# Fitting a minibinder to ribulose-phosphate 3-epimerase

A proline, the second of an adjacent pair at the start of a helix, was the landmark of this site on bacterial ribulose-phosphate 3-epimerase. Facing it was a 64-residue minibinder with two helices joined by a loop.

Target sequence: MKKIQISPSILSADFSQLRNEIKRLEEGGADMIHVDVMDGHFVPNLTMGPPIIKSLRKFTKLPFDVHLMISPVHKYIKDYADAGADIITIHPEATENLAVSIDHIKSLGKKVGVSLNPESKINLITDLLNQIDLVLIMSVNPGFGGQKFMPEVLEKIKELKKIRDQKNIDFDIEIDGGINFDNNKLAIEAGANILVSGTTIFKNNNGDIKKNIDLLKSS

Starting binder: MSRRERRRAEAARLRRRYVAIYRKLAARYRASGGGLDPDEELTKRYLEEFFELLARYFRVRARI

This is the structural model for those sequences.
């Protein structure tokens, strides 16, 4: 069983005290900081672009778990690596050549992630699983807040865990979208070992970040 | 004005505001050669306002 890690989404932080919020995440036991980068479809491009990521880099030594919801993504990989991303996760549909983009991220010394939307099938990435560090399974449609968890994606996680075990390859399975105390156990039992969560971490239990992270890790 | 139309108009106003702030941050990023000091008062205020508007934008968008 892989260690359960928590990647809080900074979009849910109290931005009037952003440096303090990030310190509270560190002290509360967060394993990384989840940074969602979006363009065109939901927000103008560059909403979480390199300037934002670079500015946040000084606040923490935690890994930056950067999810690029941009297209064409292959043109911007280096910019995000230089800005301070530690994990760079891309959508297969956003690059002209996924294998080349994976190699590019690795050549920059970064961990490579590949994300699947709820409707996307794992066969898009099966042949590349031995070359990636992380598969991100979206349990909501990307780019919108407030969506409800889609439990049907758990079947993709179970299948990925089976393939990982059968082929003895080493990648993390991350889930993002509506993760809270009602569904974290289901995700973990399916095989996810990295949980992205926002409002649950920052707002539940009177904002006790450590308690909320501990509860999300428990199955 | 319908509730949906009001929410779309509010989202559009919020987007224009945080994009304007983002552009100021990007200009400072370029001028500093890829450095940006989050402890500098103007940069700190821009970052705080940017994230506040972005969070409000997503909250409004979720209701459309």

On the binder's first helix, Tyr22 and Tyr29 both met that proline, Pro51. The second helix covered a hydrophobic patch including target Phe15 and Ile52, while the loop's Asp37 and Asp39 paired with target Lys58 and Arg19, respectively. All structures and binding effects described here came from calculation, not experiment.

## 1. Y57W/R61F

Neither Tyr57 nor Arg61, late in the binder's second helix, had a steady target contact. With both swapped, computed binding went down sharply. Phe61 reached target Phe144, while Trp57 found no lasting partner. The contacts did not explain the loss.

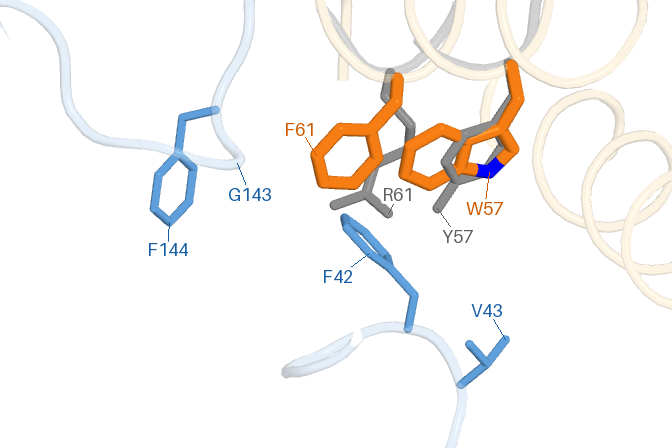
Y57W/R61F near target Phe42, Val43, Gly143 and Phe144, with old side chains gray, new ones orange and target residues blue. The close-ups each come from a single predicted structure, whose polar contacts are dashed; the text goes by what most predictions agree on, which may be fewer bonds.

## 2. Y29V/L36V

Binder Tyr29 lay against target Pro50, Pro51 and Lys54, and the loop's Leu36 also touched Pro51. The double valine was a much poorer predicted binder. Val29 lost Pro50, Val36 had no steady contact, and binder Pro38 let go of target Ser55, Lys58 and Phe59. Despite gains along the second helix, the shorter side chains probably left the loop poorly seated.

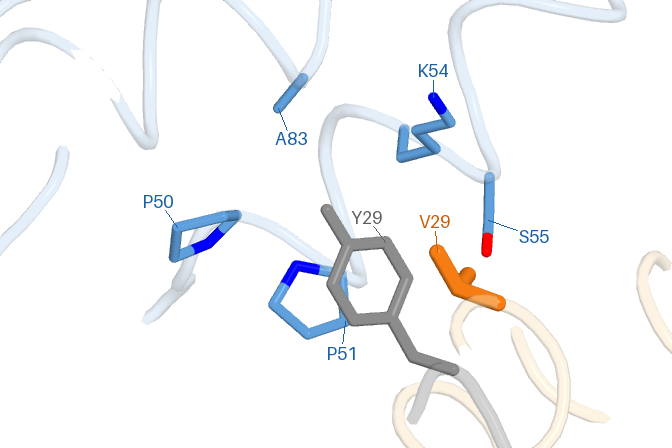
Y29V beside target Pro50, Pro51 and Lys54.

## 3. L47F/F58N

On the binder's second helix, Leu47 rested on target Ser55 and Phe58 on target Leu11. Predicted affinity fell steeply, and the binder could not be placed reliably. Crowding at 47 or lost hydrophobic surface at 58 could have been responsible.

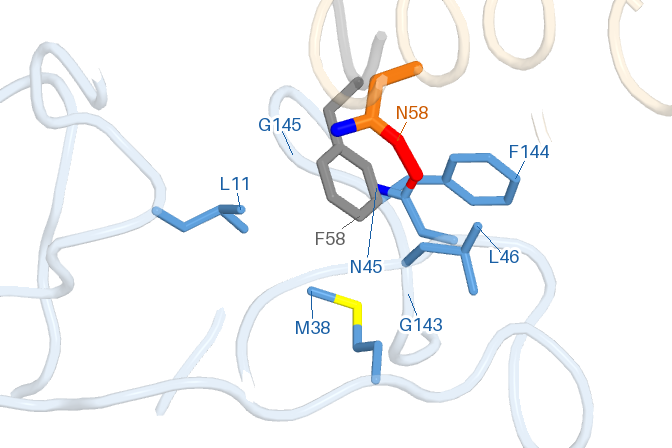
F58N near target Leu11, Met38 and Asn45.

## 4. Y18T/Y29F

In the first helix, Tyr18 had no stable target partner, whereas Tyr29 covered the target's proline pair and Lys54. The variant scored below the working design, still the starting sequence. Phe29 kept those contacts and added target Ala83, binder Phe58 gained target Phe15, and Thr18 stayed unengaged. The extra contacts left the decline unexplained.

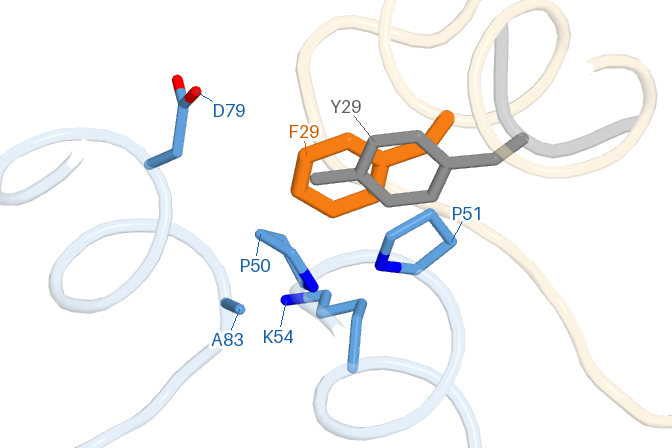
Y29F with target Pro50, Pro51, Lys54 and Ala83.

## 5. L47N

Binder Leu47, which touched target Ser55, became a polar residue of similar size. This swap was predicted to destabilize the complex severely, and no dependable binding mode emerged. Position 47 apparently needed nonpolar packing, even opposite a serine.

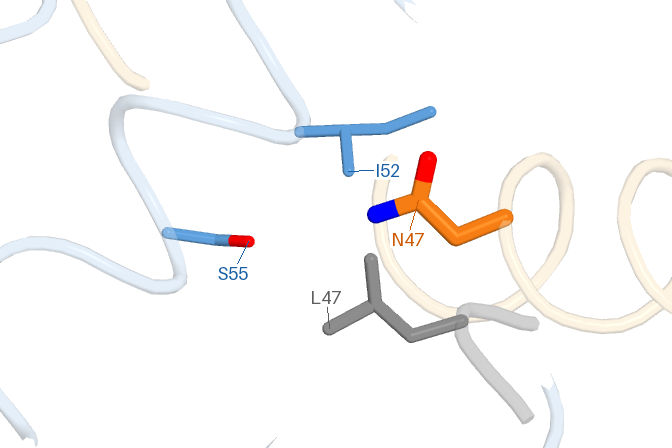
L47N beside target Ile52 and Ser55.

## 6. V19Q

Val19, on the first helix, made no consistent contact with the target. Glutamine left predicted affinity essentially unchanged and was not kept. It reached target Leu46, and binder Phe58 picked up target Asn45, but these additions seemed to be worth little.

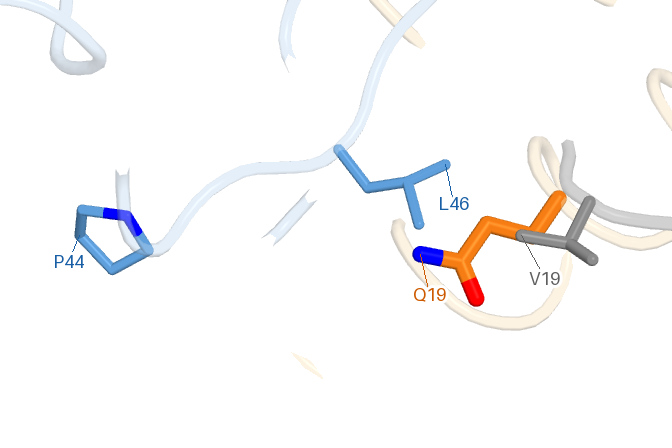
V19Q near target Pro44 and Leu46.

## 7. L25Y/L36G

Binder Leu25 only grazed target Pro51 and Ile52 from the first helix, while Leu36 leaned on Pro51. Computed binding dropped a long way, leaving no trustworthy model of the complex. Tyrosine may have been too bulky, or glycine may have removed packing and loosened the loop.

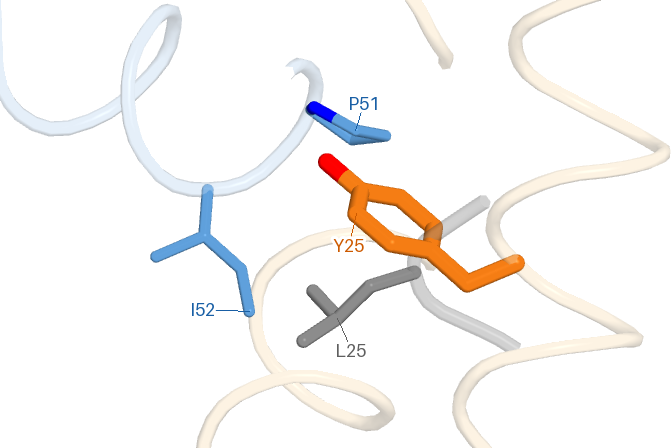
L25Y facing target Pro51 and Ile52.

## 8. F50Y

Phe50, on the second helix, sat against target Ile52. Tyrosine made a better predicted binder, which became the working design. The ring retained Ile52, and the residue now hydrogen-bonded to the backbone of target Met48. The added hydroxyl probably satisfied a backbone polar group without sacrificing any packing.

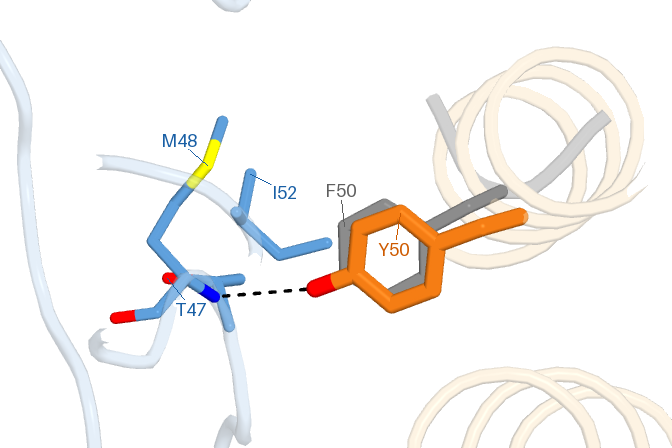
F50Y with target Thr47, Met48 and Ile52.

## 9. L54M

In the working design, Leu54 on the second helix contacted target Thr47. Methionine scored about level with it, so leucine stayed. Met54 touched target Phe15 as well as Thr47, a gain perhaps offset by the cost of ordering a more flexible side chain.

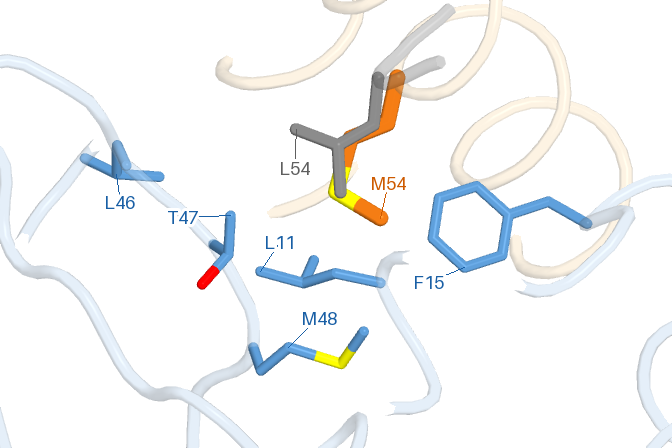
L54M near target Phe15 and Thr47.

## 10. Y22I/Y50I

Binder Tyr22 covered target Gly49, Pro51 and Ile52, and Tyr50 engaged Ile52 and the Met48 backbone. With isoleucine at both positions, predicted affinity plunged and the binder's placement became uncertain. Isoleucine offered neither a flat ring nor a hydroxyl, a plausible handicap at either position.

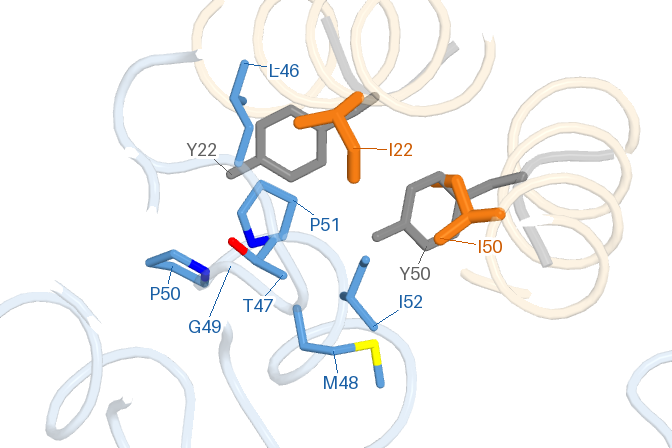
Y22I/Y50I around target Met48, Gly49, Pro51 and Ile52.

## 11. Y22S/A26F

This pair removed the binder's Tyr22 ring from target Gly49, Pro51 and Ile52 and added a ring one turn along, where Ala26 had just brushed Pro51. Computed binding held roughly steady, and the pair was not adopted.

Ser22 had no steady contact, but Phe26 met target Pro50, Pro51, Tyr76 and Asp79. Binder Val19 and Leu25 settled against target Leu46 and Pro51, respectively, and Tyr29 hydrogen-bonded to the target's Asp79 backbone. Meanwhile, binder Leu36 lost Pro51, and Asp37 and Pro38 lost target Lys58. The new first-helix contacts probably compensated for these losses.

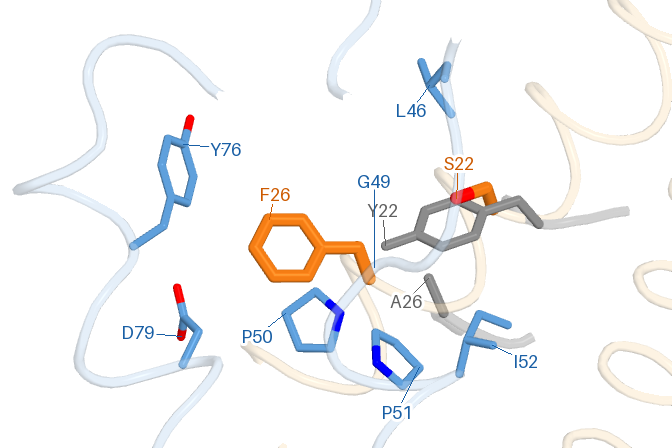
Y22S/A26F with target Gly49, Pro50, Pro51, Tyr76 and Asp79.

## 12. L25M/L47F

Binder Leu25 skimmed target Pro51 and Ile52, and Leu47 abutted target Ser55. The variant scored far below the working design and had no reliable bound structure. L47F had also featured in trial 3, suggesting that a ring fitted badly there, though it was never tested alone.

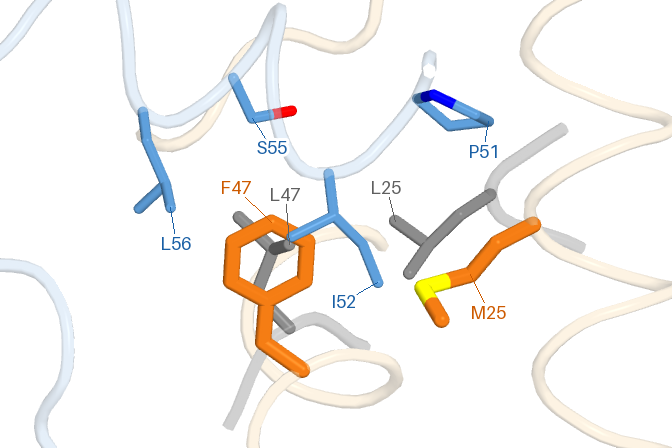
L25M/L47F near target Pro51, Ile52, Ser55 and Leu56.

## 13. D37N/A55V

The loop's Asp37 formed a salt bridge with target Lys58, and Ala55 on the second helix touched target Phe15. Together, the swaps were predicted to destabilize the complex greatly. Neutral Asn37 scarcely reached Lys58, while Val55 still met Phe15. Losing the charge pair was a likely cause, but crowding by valine could not be excluded.

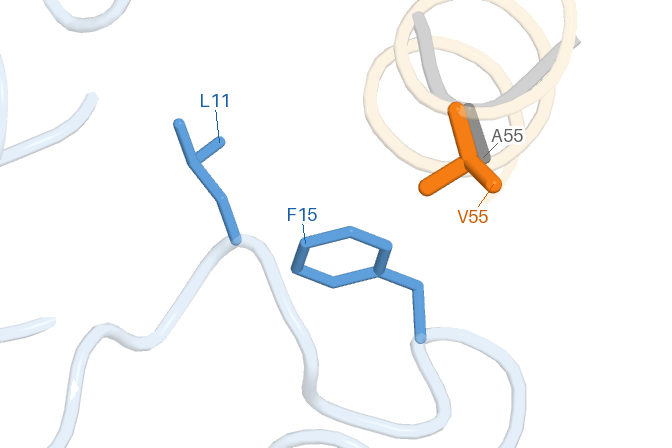
A55V beside target Leu11 and Phe15.

## 14. Y57M

Binder Tyr57, unengaged at the start, hydrogen-bonded to target Asn45 in the working design. Replacing it gave a far poorer predicted binder. Met57 lost the bond and made only glancing contact with target Leu46, suggesting that tyrosine helped secure this end of the helix.

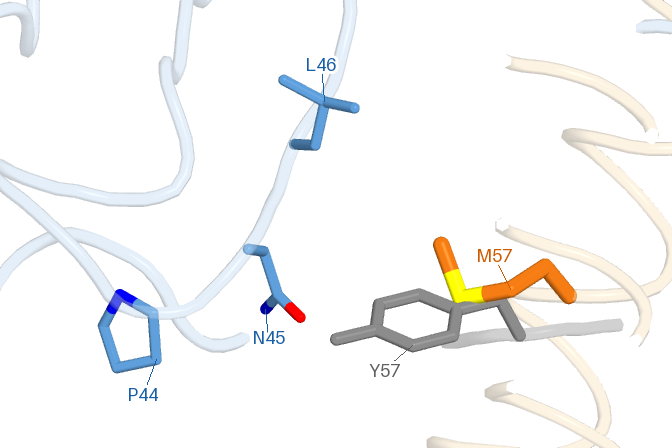
Y57M with target Pro44, Asn45 and Leu46.

## 15. Y22F

This swap removed just the hydroxyl from binder Tyr22, which lay over target Gly49, Pro51 and Ile52. Predicted affinity fell heavily, and no convincing complex was found. Packing alone did not explain this. The hydroxyl may have had a polar role that the rearranged interface of trial 11 could do without.

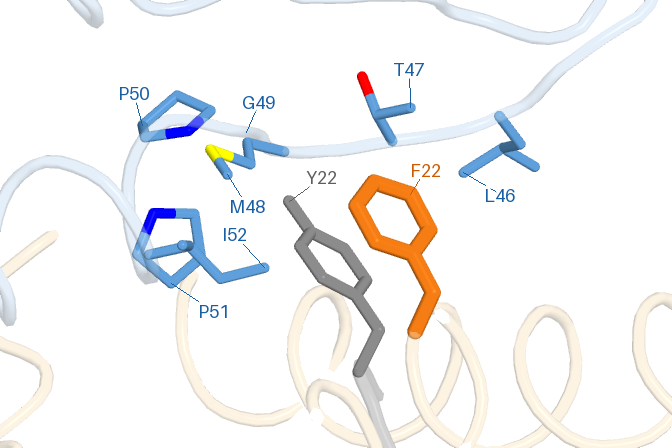
Y22F facing target Gly49, Pro51 and Ile52.

## 16. L25V/Y29F

Binder Leu25 lay at the fringe of target Pro51 and Ile52, with Tyr29 on the proline pair and Lys54. Computed binding went down markedly, and the binding mode was unresolved. Valine's low helix propensity could have contributed, as could the missing hydroxyl at 29, a change shared with trial 4.

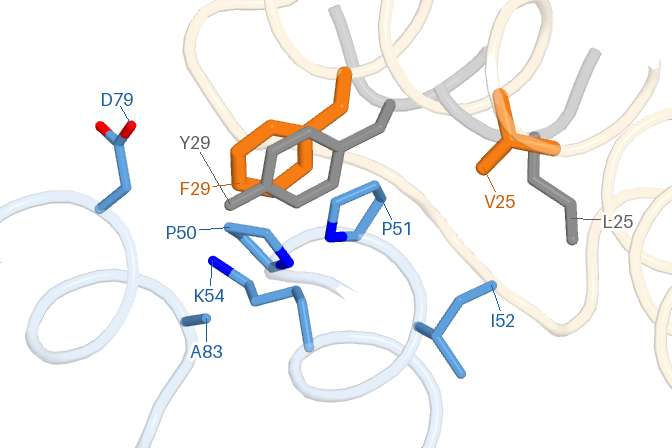
L25V/Y29F near target Pro50, Pro51, Ile52 and Lys54.

## 17. R28I/L36I

Arg28, on the first helix, had no persistent target contact, and the loop's Leu36 touched target Pro51. Predicted affinity rose, and both swaps entered the working design. Ile28 remained unengaged, while Ile36 lay against target Lys54 instead of Pro51. Packing along the lysine's aliphatic stem may have seated the loop better, although an indirect effect of Ile28 was also possible.

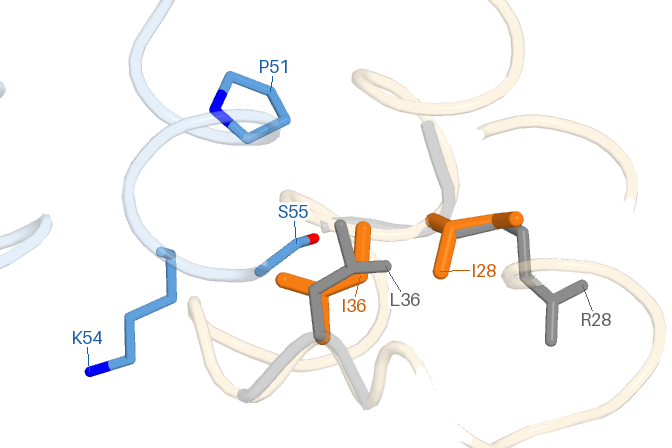
R28I/L36I with target Pro51, Lys54 and Ser55.

## 18. V19Q/G35D

Binder Val19 now lightly touched target Leu46, and the loop's Gly35 had no regular partner. The pair made no appreciable difference to computed binding and was left out. Gln19 again settled on Leu46, apparently to as little effect as in trial 6, and Asp35 formed no lasting contact.

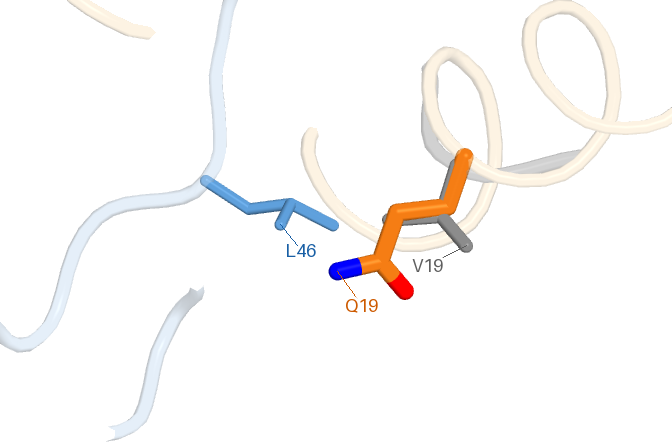
V19Q beside target Leu46.

## The final design and what the target favored

The best design carried R28I/L36I/F50Y. It was a far better predicted binder than the start, with a confidently modelled interface.

Final binder: MSRRERRRAEAARLRRRYVAIYRKLAAIYRASGGGIDPDEELTKRYLEEYFELLARYFRVRARI

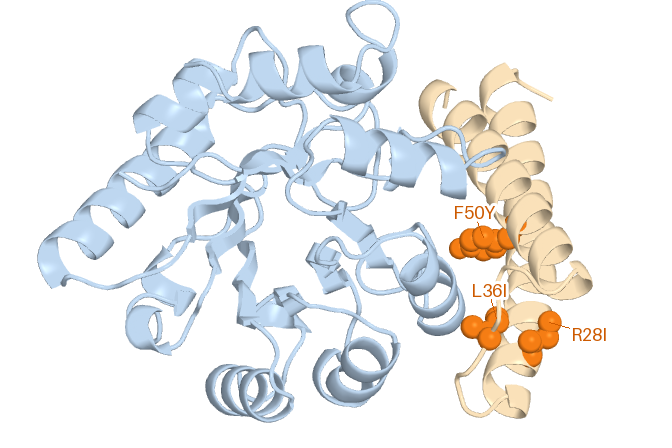
The final complex, with the target pale blue, the binder pale orange and the R28I/L36I/F50Y side chains as orange spheres.

The predictions favored aromatic cover of the target's Gly49 to Ile52 stretch, combined with hydrogen bonds to the loop just before it. Single swaps supported tyrosine at binder positions 22, 50 and 57: Tyr22 lay over Pro51, Tyr50 bonded to the Met48 backbone, and Tyr57 bonded to Asn45. The case for binder Tyr29 rested on paired swaps. In the final model, binder Arg15 and Tyr18 added bonds to the backbone of target Pro44 and Leu46.

Elsewhere, the preferred binder was nonpolar along the second helix, with Leu47 against target Ser55, Phe51, Leu54 and Ala55 around target Phe15, and Phe58 on target Asn45 and Thr47. Its loop supplied Ile36 and Pro38 for packing, and Asp37 and Asp39 for the target's Lys58 and Arg19.

The predictions argued against asparagine at binder position 47, phenylalanine at 22 and methionine at 57. With less certainty, they also disfavored a ring at 47, a smaller residue at 36 and a neutral one at 37. Extra contacts alone, as at 19 and 54, were not enough to raise predicted affinity.